The target was a DUF3037 domain-containing protein from the Terrabacteria group.

Target sequence: MHSYEYAIVRFVPRVERQEFINVGVLISCKAQRLLQASYALDQARLLAFAPEADLAFVESHLQHLVAVCEGQGPIGQLDFRERFYWLSAPRSTILQLSPLHAGLCKDLSAALNHLMQRFVLMAKKD

Starting nanobody, numbered sequentially along the chain: EVQLVESGGGLVQAGGSLRLFCAASGFTISSYEVAWLRQAPGKRREWVALIDSAGFPVYADSVKDRFTISRDNAKNTVSLQMNSLKPEDTAIYFCARTGPPYGDLWGQGTQVTVSS

Predicted structure:
């Protein structure tokens, strides 16, 4: 079993209104020195929520978050602890994290997929 | 050409102050998150402060209440005011554009040396 932390990645089109939808999950495991993120943008849902959203801009921010987890760019080249601090630092921009939550798992990738299913992905039509 | 240039480093006694500047050319700095990082001799590079694209500042615990990051959009610069400096603040300080799509942009750095 591995202890891990996670946060939900929120799209916040107008920070002053404090309205958001979930678009991704960030997961970290200190013991394995592992950071992972996944996201899903449902274009119809985003535009219904925020008709003037710049979807390419939103996705570029999400891609950057994933790239940092993968060790890319000035921040991605930092040690695990520094990367996690940067990722979890509060922002007043269109992507914000939920509070950190803790869990236990045998497989971090399976935990990430479960959290994505639970909190981000749209329900099936059936 | 897109670049960042740091300035304002130097030698200062403990308890003193310095102001660093990060000047952007080839792009509008206010459209991006900018971070200050530092690397002390024999240590790993660490982030120090950031200012997000909305102008919200965030600080590492080690410099909180002593350092202030700010932005001057008219001059296309970001600055780091460093007060109450300590010998452990001695490092090369780098500024970096950390927002998408250009995560690989940073300057050459400026040396800050704090003597006892």
């Amino acid at each position: 079993m591995h202890s891990y932390e996670y946060a939900i990645v929120r799209f916040v089109p107008r920070v002053e209104r404090q309205e958001f939808i979930n678009v991704g999950v960030l997961i970290s495991c200190k013991a394995q020195r592992l950071l992972q993120a996944s996201y899903a943008l449902d274009q119809a849902r985003l535009l219904a929520f925020a008709p003037e959203a710049d979807l390419a801009f939103v996705e570029s921010h999400l891609q950057h978050l994933v790239a940092v987890c993968e060790g890319q760019g000035p921040i991605g080249q930092l040690d695990f602890r520094e990367r996690f601090y940067w990722l979890s630092a509060p922002r007043s921009t269109i992507l914000q994290l939920s509070p950190l939550h803790a869990g236990l798992c045998k497989d971090l990738s399976a935990a990430l997929n479960h959290l994505m299913q639970r909190f981000v992905l749209m329900a099936k039509k059936d | 050409e897109v670049q960042l240039v740091e300035s304002g480093g130097g030698l200062v006694q403990a308890g003193g102050s310095l102001r660093l500047f990060c000047a952007a050319s080839g792009f509008t700095i206010s459209s991006y998150e900018v971070a200050w990082l530092r690397q002390a001799p024999g240590k790993r590079r660490e982030w120090v402060a950031l200012i997000d694209s909305a102008g919200f500042p965030v600080y590492a615990d080690s410099v909180k209440d002593r350092f202030t990051i700010s932005r001057d959009n008219a001059k296309n610069t970001v600055s780091l005011q460093m007060n109450s400096l300590k010998p452990e603040d001695t490092a090369i300080y780098f500024c970096a554009r950390t927002g998408p799509p250009y995560g690989d942009l940073w300057g050459q750095g400026t040396q800050v040396t704090v003597s006892s």

None of these binders was made or assayed, so all structures and binding outcomes are predictions.

## Mutant 1: positions 52 and 104

The starting nanobody, the current lead by default, received two substitutions: aspartate 52 to serine in CDR2 and aspartate 104 to asparagine in CDR3. Asp52 had hydrogen-bonded to target Ser92 and rested against Arg91 and Thr93, while Asp104 had bonded to the backbone of target Gly73.

The predicted outcome was a far looser binder, with no reliable placement on the target. One or both carboxylates may have mattered, but their effects could not be separated.

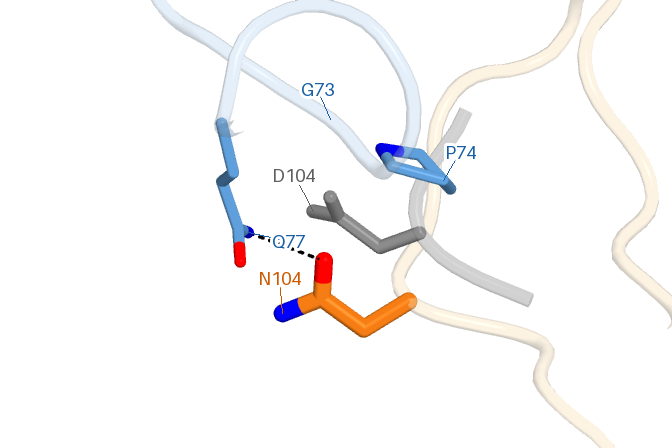
Aspartate 104 to asparagine, with the old side chain gray, the new one orange, and target Gly73, Pro74 and Gln77 blue. The close-ups each come from a single predicted structure, whose polar contacts are dashed; the text follows the consensus of the predictions, so the two can differ.

## Mutant 2: position 58

Valine 58 to phenylalanine enlarged a CDR2 residue lying against target Ala89 and Pro90. With this substitution, recognition was expected to deteriorate sharply. No convincing complex emerged, perhaps because this target loop left no room for a ring.

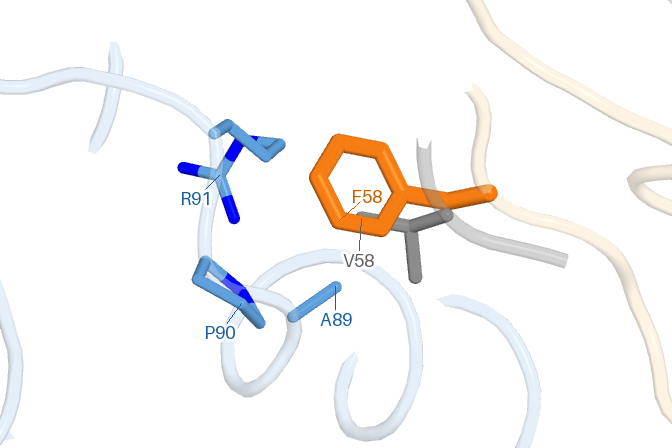
Valine 58 to phenylalanine, with target Ala89, Pro90 and Arg91.

## Mutant 3: position 102

Tyrosine 102 to methionine replaced a CDR3 residue that had no consistent partner. The prediction flagged it as probably indistinguishable from the current lead, and it was not kept. Methionine reached target His64 and Ala67, apparently without net benefit.

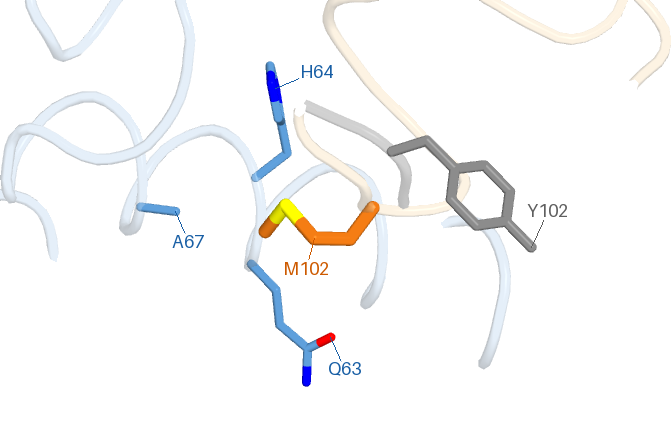
Tyrosine 102 to methionine, with target Gln63, His64 and Ala67.

## Mutant 4: positions 53 and 98

Serine 53 to proline in CDR2 came with threonine 98 to proline in CDR3. Ser53 had grazed target Thr93, while Thr98 had made a backbone hydrogen bond to target His64 and leaned on Ile75 and Trp86.

The computed result was much weaker binding, with no trustworthy binding mode. Proline restricts the backbone and lacks an amide hydrogen, so either substitution could have disturbed its loop.

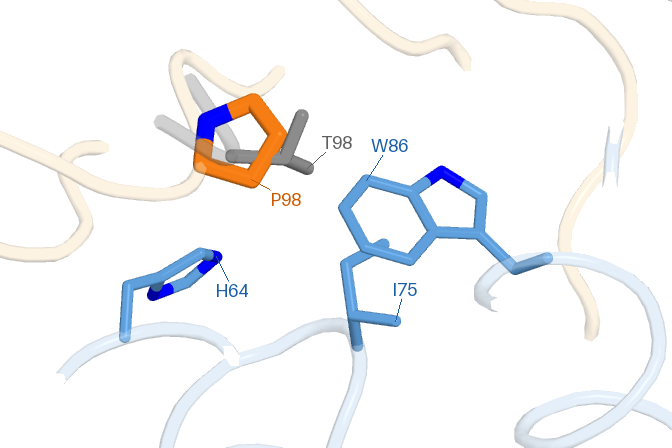
Threonine 98 to proline, with target His64, Ile75 and Trp86.

## Mutant 5: position 53

Serine 53 to tyrosine enlarged the residue that only brushed target Thr93. Recognition was predicted to improve, and this mutant became the current lead.

Tyr53 lay against target Phe57, His61 and Thr93 and hydrogen-bonded to the backbone of Ile94. A ring bridging the target's helix and loop probably outweighed the loss of the bond from binder Asp52 to the Ser92 side chain.

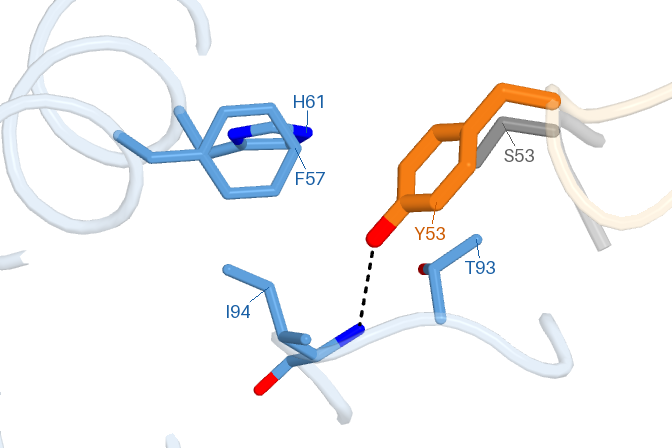
Serine 53 to tyrosine, with target Phe57, His61, Thr93 and Ile94.

## Mutant 6: position 50

Leucine 50 to glutamine put a polar group where CDR2 rested on target Trp86. This was flagged as probably looser in the prediction, so leucine stayed.

Glutamine kept the contact and added a hydrogen bond to Trp86, but framework Leu37 and Trp47 lost their packing against target Leu78 and Glu82, respectively. The new bond may not have repaid those losses and the cost of desolvating an amide.

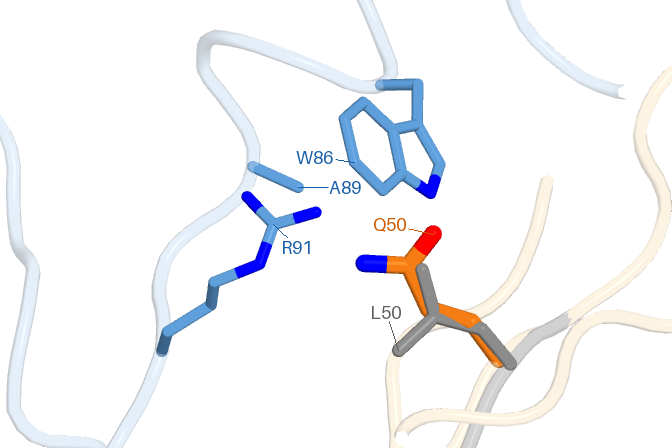
Leucine 50 to glutamine, with target Trp86, Ala89 and Arg91.

## Mutant 7: position 33

Glutamate 33 to tryptophan replaced a CDR1 residue that had formed a salt bridge with target Arg91 and both touched and hydrogen-bonded to Trp86. The modelled outcome was a far looser binder. Its position on the target was uncertain, plausibly because a bulky neutral ring had displaced a complementary charge.

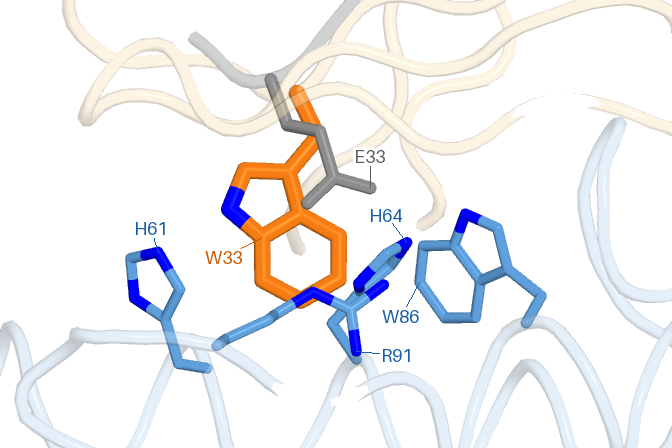
Glutamate 33 to tryptophan, with target His61, His64, Trp86 and Arg91.

## Mutant 8: position 102 again

Tyrosine 102 to methionine returned in the Tyr53 background, where Tyr102 touched target His64. Made here, it was expected to improve recognition, and it joined the current lead.

Met102 lay along target His64, Ala67 and Gln72, and binder Asp104 gained a hydrogen bond to target Gln77, although Trp47 lost its packing against target Glu82. The flexible chain may have followed this surface better than a ring, but its earlier neutral result suggested that the benefit depended on Tyr53.

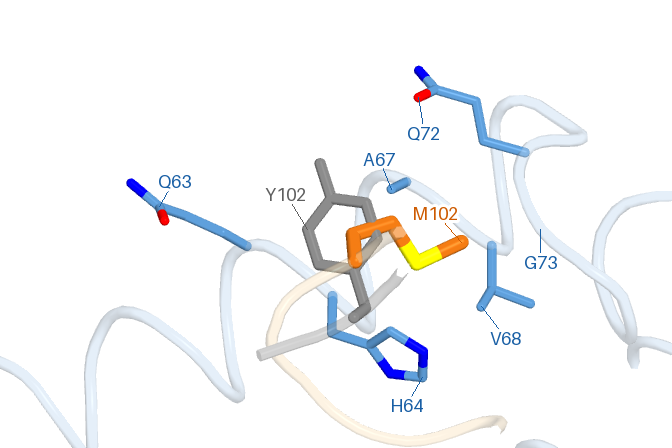
Tyrosine 102 to methionine, with target residues including His64, Ala67 and Gln72.

## Mutant 9: positions 53 and 58

Tyrosine 53 to proline was paired with valine 58 to isoleucine. Tyr53 had engaged target Phe57, His61, Thr93 and Ile94, whereas Val58 by then only skimmed Ala89, Pro90 and Arg91.

The prediction marked the pair as probably much looser and gave no dependable complex. Losing the ring was a likely cause, though extra bulk at 58 could have contributed.

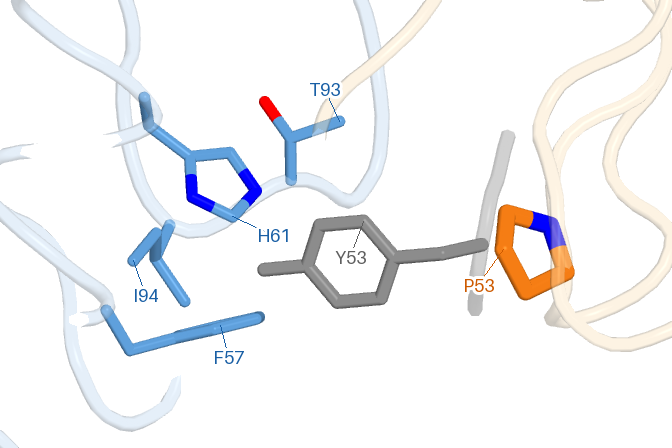
Tyrosine 53 to proline, with target Phe57, His61, Thr93 and Ile94.

## Mutant 10: position 58 again

Valine 58 to glycine removed the side chain that skimmed target Ala89 through Arg91. The predicted outcome was a tighter binder, which became the current lead.

Glycine made no lasting contact itself, but binder Trp47 gained packing against target Ala89, and Thr98 against Trp86. Binder Glu33 lost its hydrogen bond to Trp86, while Leu37 and Leu50 parted from target Leu78 and Arg91, respectively. Removing bulk perhaps let Trp47 settle closer, consistent with the poor showing of both mutants that enlarged position 58.

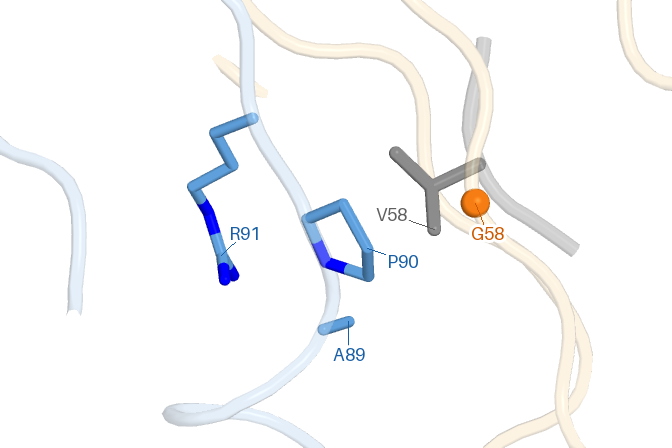
Valine 58 to glycine, with target Ala89, Pro90 and Arg91.

## Mutant 11: positions 52 and 103

Aspartate 52 to tyrosine accompanied glycine 103 to glutamine in CDR3. Asp52 had bonded to the backbone of target Ser92 and touched Thr93, and Gly103 had just reached target Pro74.

With both made, recognition was expected to deteriorate severely. No reliable arrangement emerged to explain this, although either larger residue might have crowded the interface.

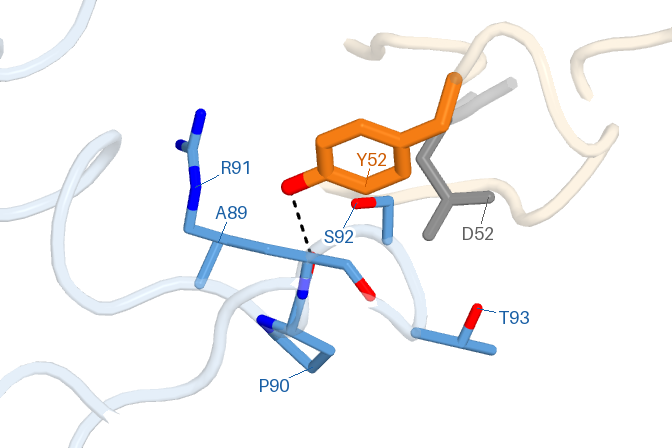
Aspartate 52 to tyrosine, with the target loop from Ala89 to Thr93.

## Mutant 12: positions 50 and 56

Leucine 50 to glutamine came together with phenylalanine 56 to tyrosine, both in CDR2. Leu50 had rested on target Trp86, and Phe56 on Pro90, Arg91 and Ser92. The pair was flagged as probably tighter in the model, and both entered the current lead.

Gln50 hydrogen-bonded to Trp86, and Tyr56 covered target Arg91 through Thr93. Binder Asp52 traded its Ser92 bond for bonds to the backbone and side chain of Thr93, which binder Ala54 also met, while Glu33 lost its Trp86 contact and Arg91 salt bridge. CDR2 seemed to have resettled around Thr93. Glutamine alone had been unfavorable, but that was before Gly58, so neither substitution could take sole credit.

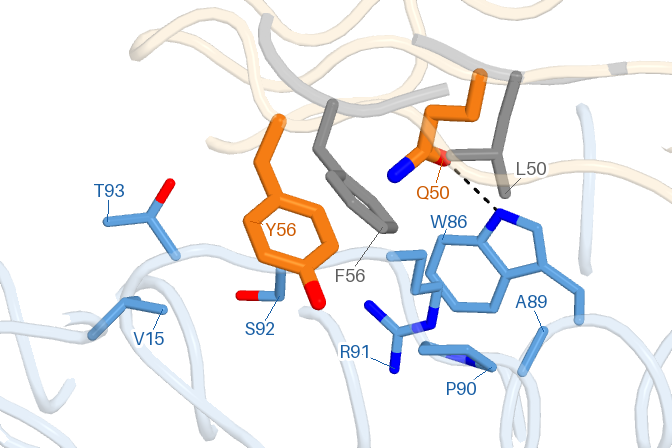
Leucine 50 to glutamine and phenylalanine 56 to tyrosine, with target Val15, Trp86 and Ala89 through Thr93.

## Mutant 13: positions 98 and 100

Threonine 98 to alanine and proline 100 to threonine both altered CDR3. Thr98 had bonded through its backbone to target His64 and touched Ile75, and Pro100 had sat against Ser60, His61 and His64.

The computed outcome was a binder far looser than the current lead. Both new residues merely grazed the helix, and binder Met102 lost its contacts, despite new packing from Pro101 to target Gln63 and Asp52 to Thr93. The original pair had probably held CDR3 in shape.

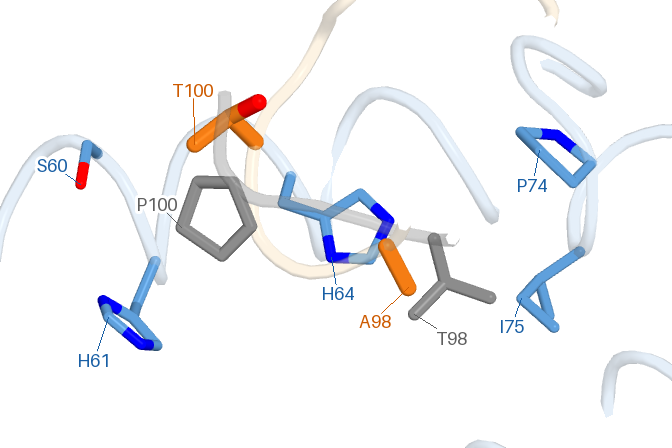
Threonine 98 to alanine and proline 100 to threonine, with target Ser60, His61, His64, Pro74 and Ile75.

## Mutant 14: position 57

Proline 57 to tryptophan changed a CDR2 residue in marginal contact with target Pro90 and Arg91. Recognition was predicted to worsen greatly. Tryptophan found no stable partner, and binder Asp52 and Ala54 lost their hold on Thr93, suggesting that proline had supported the loop's conformation.

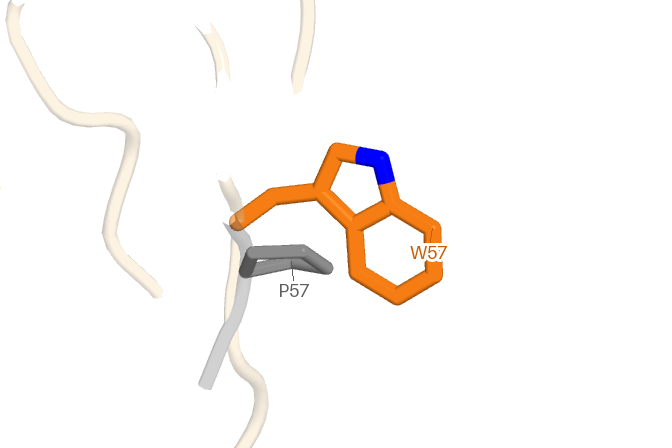
Proline 57 to tryptophan, with no target residue near enough to draw.

## Mutant 15: position 53 again

Tyrosine 53 to serine restored the starting residue where the ring had lain against target Phe57 and His61. The prediction flagged this as probably far looser. Serine made no persistent contact, which supported the inference that aromatic packing mattered here.

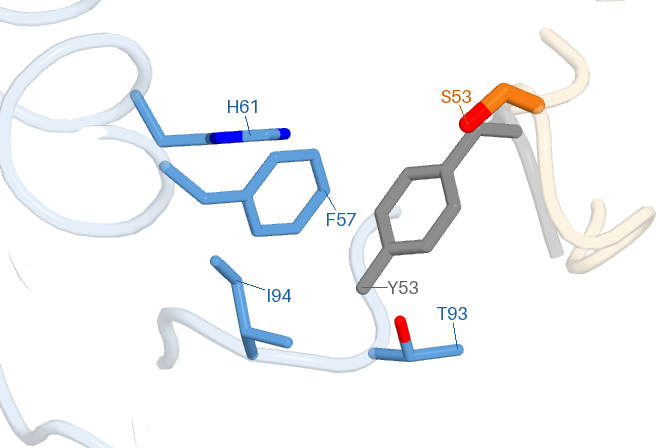
Tyrosine 53 to serine, with target Phe57, His61, Thr93 and Ile94.

## Mutant 16: positions 54 and 56

Alanine 54 to threonine was combined with tyrosine 56 to glutamine in CDR2. Ala54 had touched target Thr93, and Tyr56 had covered Arg91 through Thr93.

The predicted result was much looser binding. Thr54 held no regular contact and Gln56 kept only Thr93, although framework Leu37 regained target Leu78. Losing the ring's flat surface, adding a branch at 54, or both could have been responsible.

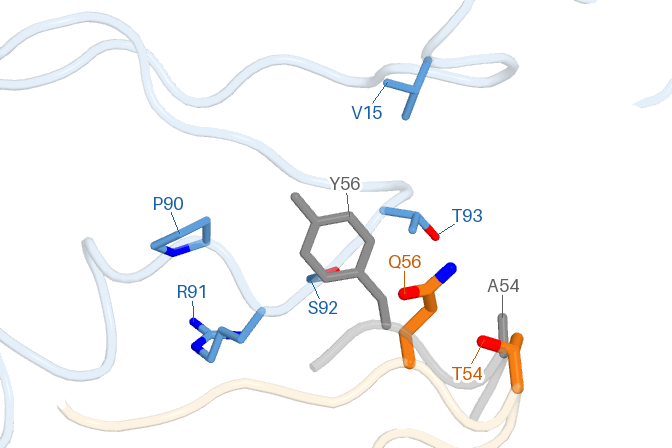
Alanine 54 to threonine and tyrosine 56 to glutamine, with target Val15 and Pro90 through Thr93.

## What the predictions favored

The best design was mutant 12, carrying Gln50, Tyr53, Tyr56, Gly58 and Met102. It was predicted to bind far better than the starting nanobody, with a confidently modelled interface.

Final sequence: EVQLVESGGGLVQAGGSLRLFCAASGFTISSYEVAWLRQAPGKRREWVAQIDYAGYPGYADSVKDRFTISRDNAKNTVSLQMNSLKPEDTAIYFCARTGPPMGDLWGQGTQVTVSS

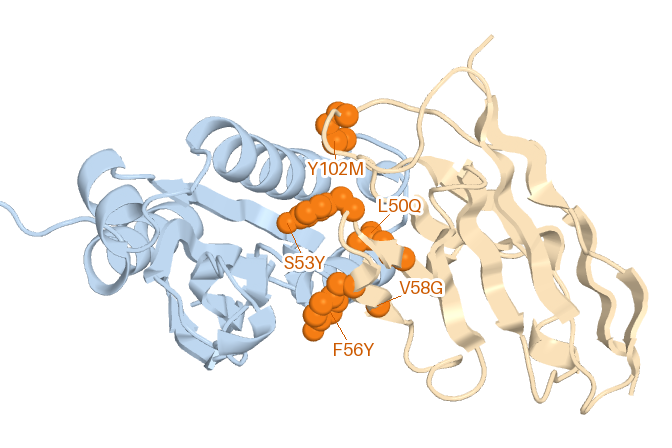
The whole final complex, with the target pale blue, the binder pale orange and side chains that differ from the start as orange spheres.

In CDR2, the predictions favored tyrosine at 53 against target Phe57 and His61, an aromatic ring at 56 along Arg91 through Thr93, compact Asp52 and Ala54 beside Thr93, and glycine at 58. Gln50, bonded to target Trp86, was favored only in a design that also carried Tyr56, Gly58 and Met102.

In CDR3, they favored Thr98 and Pro100 against the target helix around His64, with flexible, hydrophobic methionine at 102 once Tyr53 was present, and Asp104 bonded to target Gln77. Framework contacts, never varied, included Arg44 paired with target Asp79, Trp47 against Tyr85, Trp86 and Ala89, and Trp106 against Pro74.

The predictions argued against large rings at 33, 57 and 58 and against shrinking 53. On the weaker evidence of paired substitutions, they also disfavored proline at 53 or 98 and replacing Asp52.